# Building a Nanobody Interface on a Rieske Domain, Mutation by Mutation

The target is a Rieske domain-containing protein from a Bacteroidota bacterium, and the binder is a nanobody. Residues are numbered sequentially along each chain as shown.

Target sequence: MEGSGRGKKIIIGNDLPAGISFQQGLILVKDGDTTRAFEGKCTHLGCRIKKFEGNELVCSCHGSRFDISGKAVKGPAIKPLKELIINEDLLSGQLIIHRQ

Starting nanobody, the first parent sequence: QVQLQESGGGSVQPGGSLTLSCAASGYTSSIYQYGWFRQAPGKENEGVAAIYVDDDETTYADSVKGRFTISRDNAKDTVYLRMNSLKPEDTAIYYCASTLRRTRVYTGIKYWGQGTQVTVSS

Modelled complex:
């Protein structure tokens, strides 16, 4: 069976720049010593979010906007972005993100 | 909020064996991973072995694979490092480490023991 168990976790290097970065379909938000991860899929119709302007994440398909905590602040999207759990692998130091 | 205390260090000849123990206390039910690190004189701290609490999956540094085994006893909140076929280059202070599960925000915080000395010399 290809892919069903293998695709549920994503490995990200723990060398993220401050602020917003977009990797592997994820939105990563680094603020000081803290990091949050969101699914980079707009909650309106699933378009990929890859733009950050005016301190907001922007879905280019229909103009939905989300703040850096993932809350929808301009429609047509209403639901917040899906926040993902981050853990660290002790040996490699890499971030492990579970897409559940 | 997690305390870790290592024990079991000592001196052995090359080819010998030791088992290190790490007793955890505090918020032990929230631990995501335990690990062993070591620091040899004049060298950087390096990861040796780690174990995930949820499924006991293990990982090892290449330098110890096949010789060291990490395991744990969930009932006692204790993690072990069984070291076989010890070599002089395994001489170091060994540290137990842990991380906690995150629900929303990753902070990079790790908890460390005080270390236990392992010396391998002829």
């Amino acid at each position: 069976m290809e892919g069903s168990g293998r695709g549920k976790k994503i490995i990200i290097g723990n060398d993220l720049p401050a602020g917003i970065s977009f990797q592997q379909g994820l939105i990563l938000v680094k603020d000081g010593d803290t990091t949050r991860a969101f699914e980079g899929k707009c909650t309106h119709l699933g378009c990929r979010i890859k733009k950050f302007e005016g301190n907001e994440l922007v879905c280019s398909c229909h103009g939905s906007r989300f703040d850096i905590s993932g809350k929808a602040v301009k429609g047509p999207a209403i639901k917040p972005l899906k926040e993902l759990i981050i853990n660290e692998d002790l040996l490699s130091g890499q971030l492990i993100i579970h897409r559940q | 909020q997690v305390q870790l205390q290592e024990s079991g260090g000592g001196s052995v000849q090359p080819g010998g064996s030791l088992t290190l123990s790490c007793a955890a206390s505090g918020y032990t039910s929230s631990i995501y991973q335990y690990g062993w690190f070591r620091q040899a004189p004049g060298k950087e701290n390096e990861g040796v072995a780690a174990i995930y609490v949820d499924d006991d999956e293990t990982t090892y540094a290449d330098s110890v694979k096949g010789r060291f085994t990490i395991s744990r006893d969930n009932a006692k909140d204790t993690v072990y490092l069984r070291m076989n076929s010890l070599k002089p280059e395994d001489t170091a202070i060994y540290y137990c480490a842990s991380t906690l599960r995150r629900t929303r925000v990753y902070t990079g915080i790790k908890y460390w023991g005080q270390g236990t000395q392992v010396t391998v010399s002829s």

Everything below, structures and binding outcomes alike, was computed; no laboratory affinity measurement supports any of it.

## G35I/T59D/R102H

This candidate changed three loops of the nanobody at once. In the parent sequence, G35 in CDR1 grazed the target's L90, and T59 in CDR2 lightly touched L91. R102 in CDR3 used its backbone to hydrogen bond to N87.

Bottom line on G35I/T59D/R102H: much poorer predicted binding. The parent sequence was kept. The model could not settle on a placement for this variant, so there are no new contacts to read. One possible factor is D59, which would bring a negative charge towards greasy L91, but the three mutations were not separated.

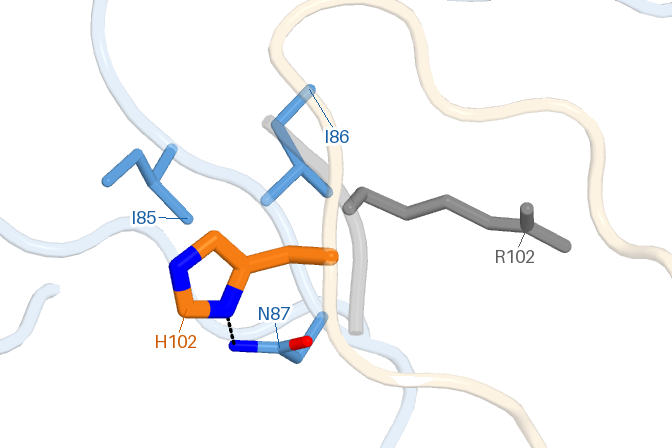
Close-up of R102H, with the old side chain in gray, the new one in orange, and target residues I85, I86 and N87 in blue. These views use one predicted model apiece and draw its polar contacts as dashes; a bond that most other predictions lack is treated as absent in the text.

## G35M/A50I/Y52G

G35 was changed again, this time alongside two CDR2 positions. A50 sat against the target's L91. Y52 hydrogen bonded to D89 and lay against I96.

With G35M/A50I/Y52G, the predicted association of this binder with the target seems to deteriorate badly. The parent sequence stayed in place. Once more the model gave no trustworthy placement, so the contacts cannot explain the drop. Extra bulk at G35 and A50, both close to the target's leucines, may have left too little room. Losing the Y52 side chain could also have contributed.

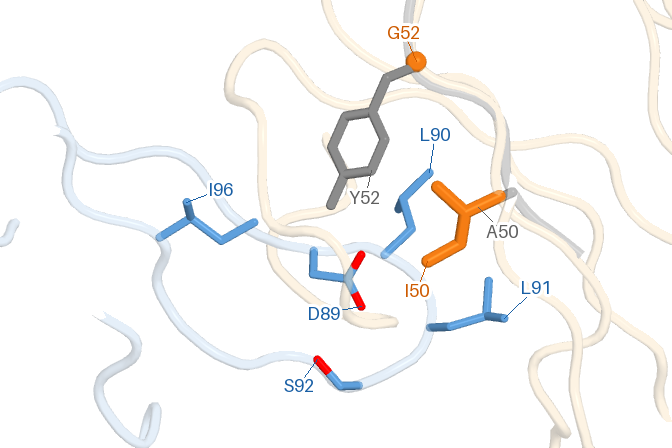
Close-up of Y52G and A50I, with the variant laid onto the earlier design's pose near target residues D89, L90, L91, S92 and I96.

## R102K/Y106M

Both mutations fell in CDR3. R102 contributed its backbone hydrogen bond to N87. Y106 was far busier: it hydrogen bonded to N14 and E88, paired backbone to backbone with T35, and rested against T35, I86, E88 and L95.

Relative to the parent sequence, R102K/Y106M is predicted to make the interaction with the target neither stronger nor weaker, so it was not carried forward. M106 kept only light contact with D33, T34 and E88, while K102 paired through its backbone with I86. Elsewhere, the binder's D55 and E57 formed salt bridges with the target's K9, and Y32 settled against H98. These new contacts may have offset what Y106 gave up.

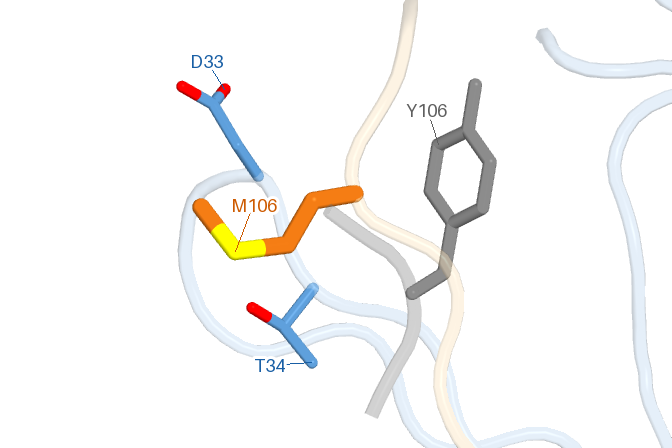
Close-up of Y106M, with the old binder laid onto the new pose beside target residues D33 and T34.

## R104Y

R104, also in CDR3, formed a salt bridge with the target's E83 and lay against it. It also sat close to R36, which carries the same positive charge.

If the binder undergoes R104Y, its complex with the target is predicted to form about as readily. The parent sequence did not change. Y104 still lay against E83, but without the salt bridge. A likely reading is that losing this attraction was balanced by removing the repulsion from R36.

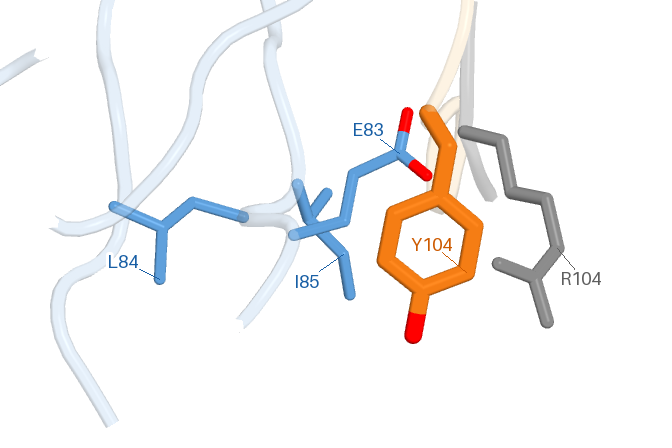
Close-up of R104Y beside target residues E83, L84 and I85.

## R102S/T103Y/R104Y

Here R104Y returned with two neighboring mutations. R102 still offered its backbone to N87, T103 only skimmed I85, and R104 had its salt bridge with E83 and its uneasy proximity to R36.

R102S/T103Y/R104Y is a predicted gain for binding, and all three mutations were carried into the new parent sequence. S102 kept the backbone hydrogen bond to N87. Y103 lay against I85 and paired backbone to backbone with I86, while Y104 spread across E83, L84 and I85. Two aromatic rings probably suit this partly greasy edge. R104Y alone had made little difference, so the gain seems to depend on S102, Y103 or the combination.

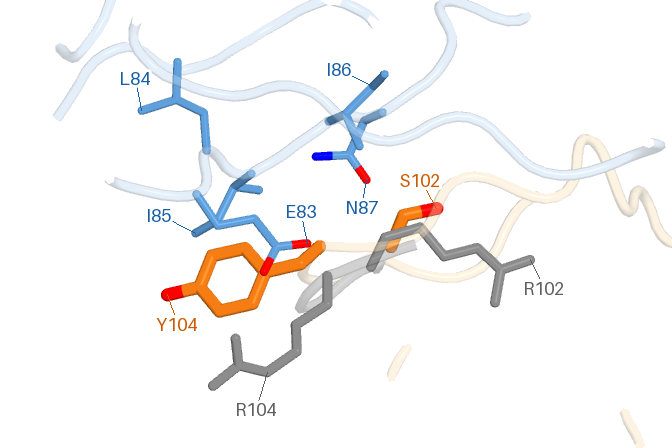
Close-up of R104Y and R102S beside target residues E83, L84, I85, I86 and N87.

## T59M

T59 in CDR2 made only slight contact with the target's L91. Methionine is longer and greasier.

Bottom line on T59M: predicted binding essentially unaffected. The parent sequence stood. M59 reached D89 as well as L91, but touched both only lightly, and framework residue F37 lost its contact with L91. The extra length apparently found little to hold.

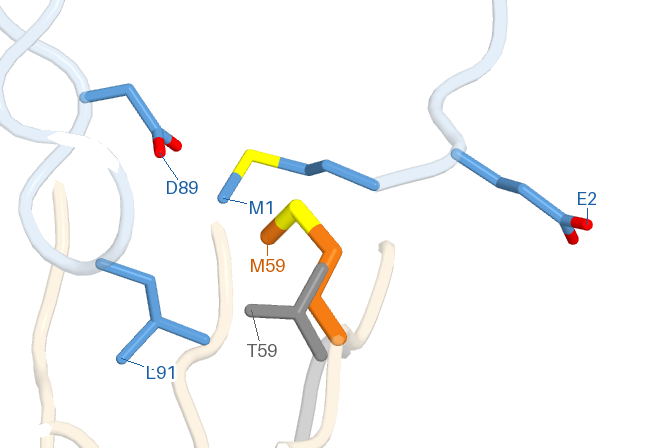
Close-up of T59M beside target residues M1, E2, D89 and L91.

## T99V

T99 in CDR3 rested against the target's L90. Valine has nearly the same size and shape, but replaces the hydroxyl group with a methyl group.

With T99V, the predicted association of this binder with the target seems to deteriorate, and the parent sequence was retained. V99 still rested against L90. The model even added a hydrogen bond from Y32 to H98 and a salt bridge from E57 to K9. The contacts therefore do not explain the loss; the missing hydroxyl is the obvious chemical difference, but its role is unclear.

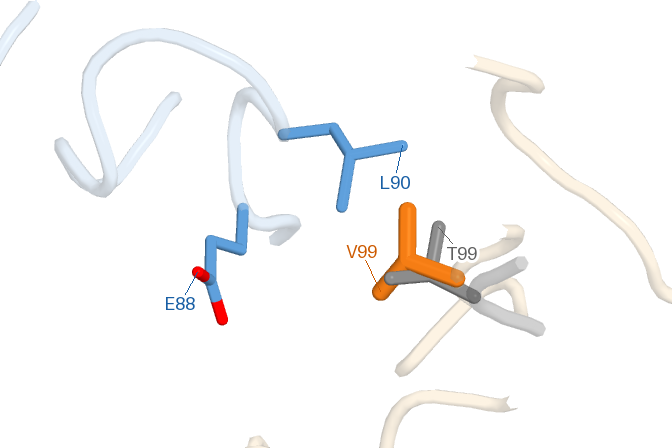
Close-up of T99V beside target residues E88 and L90.

## A50M/T107D

This candidate paired a CDR2 mutation with one in CDR3. A50 lay against the target's L91, and T107 brushed D33 and T34.

Relative to the parent sequence, A50M/T107D is predicted to make the interaction with the target weaker, so neither mutation was kept. M50 covered both L90 and L91, but D107 ended up near E88, another negative charge. Q33 exchanged its hydrogen bond to D89 for one to the backbone of E88, and Y52 left I96. Repulsion between D107 and E88 is a reasonable suspect, although A50M was never tested alone.

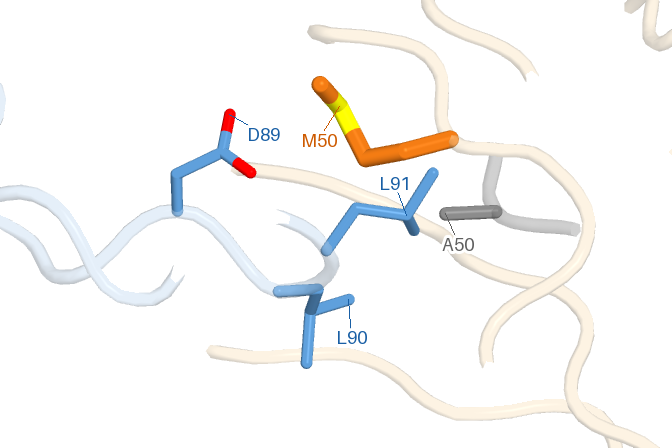
Close-up of A50M beside target residues D89, L90 and L91.

## Y104S

Y104, now part of the parent sequence, covered E83, L84 and I85 on the target. Serine is much smaller and has no ring.

If the binder undergoes Y104S, its complex with the target is predicted to form less readily. The tyrosine stayed. S104 touched E83 but no longer reached L84 or I85, and neighboring Y103 lost its backbone pairing with I86. Y32 gained a hydrogen bond to H98, apparently without making up the difference. Serine is probably too small to cover this patch.

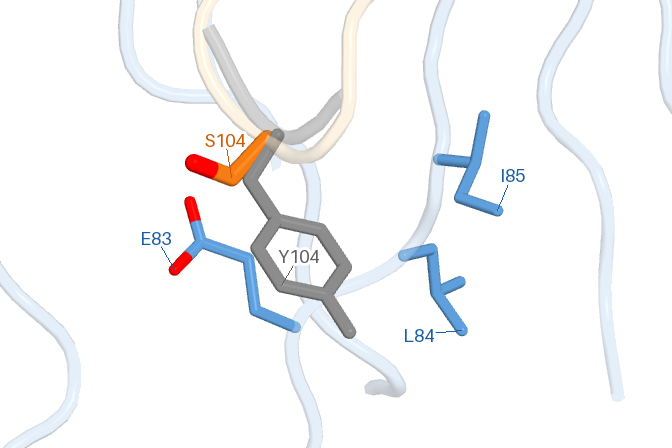
Close-up of Y104S beside target residues E83, L84 and I85.

## Y104T

The same tyrosine was changed to threonine, which is slightly larger than serine and carries a methyl group.

Y104T is a predicted loss for binding, so the parent sequence again kept Y104. T104 held on to E83 alone, and Y103 once more lost its pairing with I86. E57 gained a salt bridge with K9, and Y106 came to rest against N87. As with serine, the side chain seems too short to replace the tyrosine's coverage.

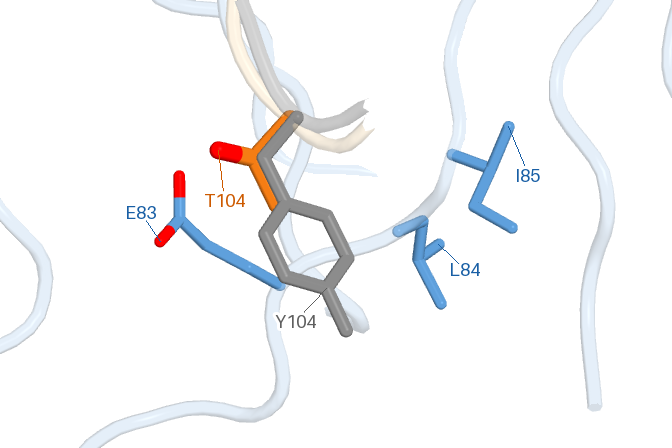
Close-up of Y104T beside target residues E83, L84 and I85.

## T99S/Y103G/Y106E

Three CDR3 positions changed together. T99 lay against L90. Y103 covered I85 and paired with the backbone of I86. Y106 held its network of contacts with N14, T35, I86, E88 and L95.

Bottom line on T99S/Y103G/Y106E: poorer predicted binding, with the parent sequence unchanged. S99 and G103 made only light contacts, and E106 merely grazed T34. Y104 also lost its hold on E83 and L84. New contacts from Y32 to H98 and from D55 to K9 did not rescue the candidate. A negative E106 is likely to be a poor fit near acidic E88, but the mutations cannot be judged separately.

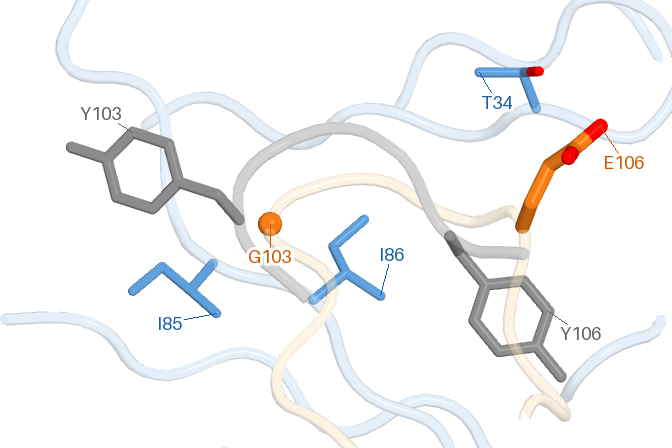
Close-up of Y106E and Y103G, with the old binder laid onto the new pose beside target residues T34, I85 and I86.

## T59Y

T59, with its slight contact to L91, was now replaced by a large aromatic residue.

With T59Y, the predicted association of this binder with the target seems to hold at about the same level. The parent sequence remained. Y59 touched L91 as lightly as threonine had, so the added ring appears to sit mostly outside the productive interface.

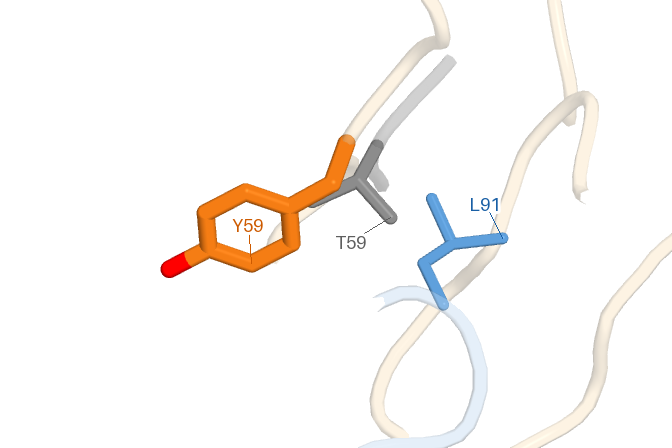
Close-up of T59Y beside target residue L91.

## T107R

T107 in CDR3 skimmed D33 and T34. Arginine brings length and a positive charge.

Relative to the parent sequence, T107R is predicted to make the interaction with the target stronger, and it was carried forward. R107 lay firmly against T34. Its positive charge probably also suits a neighborhood containing acidic D33 and E88, though the model shows no salt bridge.

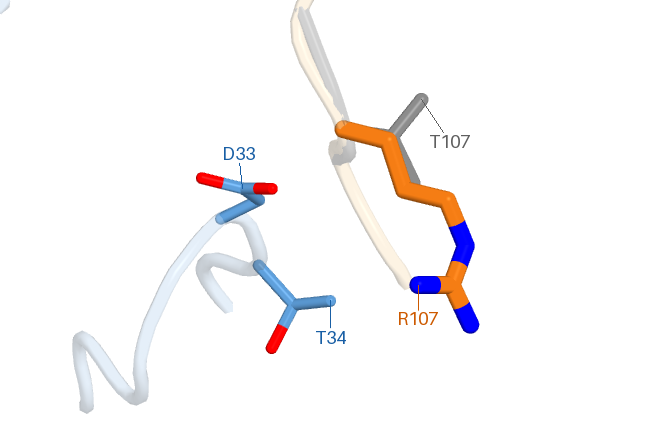
Close-up of T107R beside target residues D33 and T34.

## Y52T/G108P

Y52 in CDR2 hydrogen bonded to D89 and rested against I96. G108 in CDR3 only lightly touched E88.

If the binder undergoes Y52T/G108P, its complex with the target is predicted to form more readily. Both mutations joined the parent sequence. T52 had no lasting contact with the target, whereas P108 lay against D33. Proline may help by stiffening the loop, but neither mutation was tested alone, so the gain cannot be assigned.

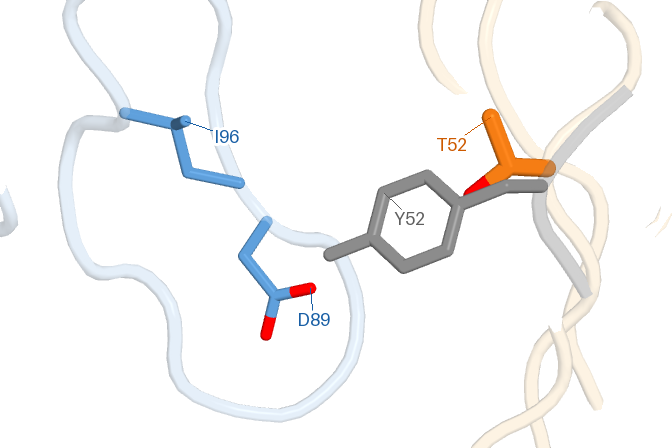
Close-up of Y52T beside target residues D89 and I96.

## S102V/Y103R/Y106T

This candidate revisited three CDR3 positions. S102 hydrogen bonded through its backbone to N87, Y103 paired with the backbone of I86, and Y106 held its broad network.

S102V/Y103R/Y106T is a large predicted loss for binding, so none of it was kept. V102 preserved the bond to N87, but R103 made only glancing contacts and T106 just brushed D33 and T34. Y104 shifted from L84 and I85 towards R36. Threonine is probably too short to replace Y106, though the shared blame cannot be divided.

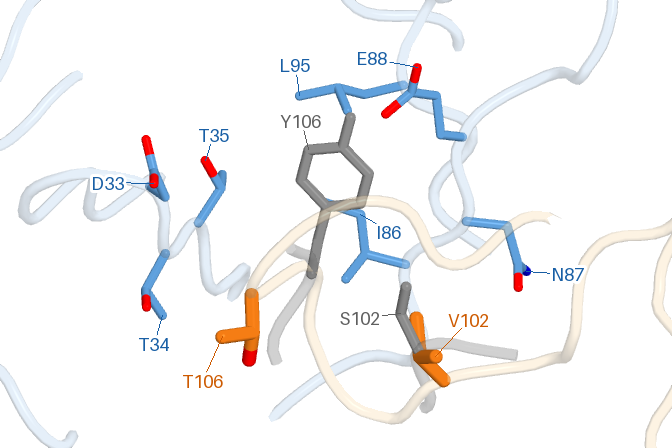
Close-up of Y106T and S102V beside target residues D33, T34, T35, I86, N87, E88 and L95.

## Y34V

Y34 in CDR1 made light contact with the target's L90. Valine removes the ring and the hydroxyl group.

Bottom line on Y34V: predicted binding about the same, and the parent sequence kept its tyrosine. V34 touched L90 just as lightly, suggesting that the ring contributes little here.

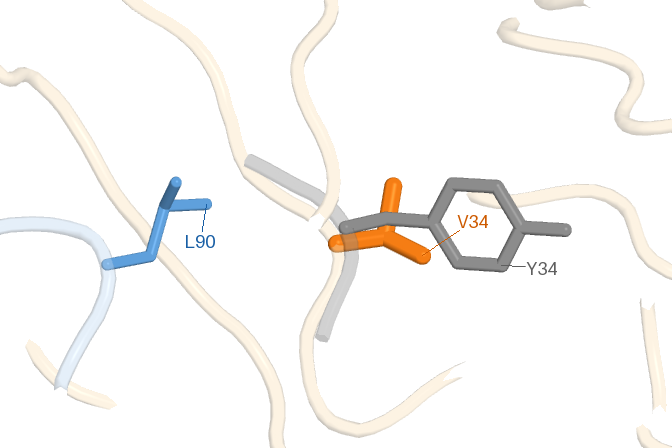
Close-up of Y34V beside target residue L90.

## The final design

The overall best is the parent sequence carrying Y52T, R102S, T103Y, R104Y, T107R and G108P. It is predicted to bind far better than the starting nanobody.

Final nanobody: QVQLQESGGGSVQPGGSLTLSCAASGYTSSIYQYGWFRQAPGKENEGVAAITVDDDETTYADSVKGRFTISRDNAKDTVYLRMNSLKPEDTAIYYCASTLRSYYVYRPIKYWGQGTQVTVSS

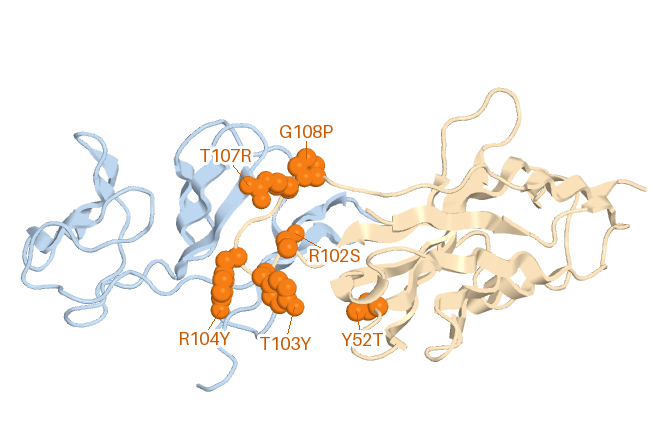
The whole final complex, with the target in pale blue, the binder in pale orange, and the side chains that differ from the start as orange spheres.

## What this target wants from a binder

The predictions favor a CDR3 that runs along the target's I85 to L90 stretch and reaches T34 and T35. At 104, a broad aromatic side chain is preferred once Y103 is in place; serine and threonine both fell short. Y103 looks useful too, though it was only ever tested in company. At 102, the backbone contact with N87 survived changes of side chain, so the side chain itself may matter less.

Y106 holds the richest set of contacts. Glutamate and threonine appeared there in losing combinations, but methionine appeared in a neutral one, so tyrosine is favored rather than proven essential. At 107, arginine helped on its own, while aspartate came with a loss. Near E83, E88 and D89, added negative charge looks risky.

Around L90 and L91, the predictions favor restraint: keep T99, and be wary of bulk at G35 and A50, where the evidence comes only from combinations. Positions 34 and 59 tolerated quite different side chains, so they offer little leverage. Y52 appears dispensable, at least alongside G108P. Finally, Q33 and K110 make modelled polar contacts with D89 and E88 respectively; neither was varied, so keeping them is the cautious choice.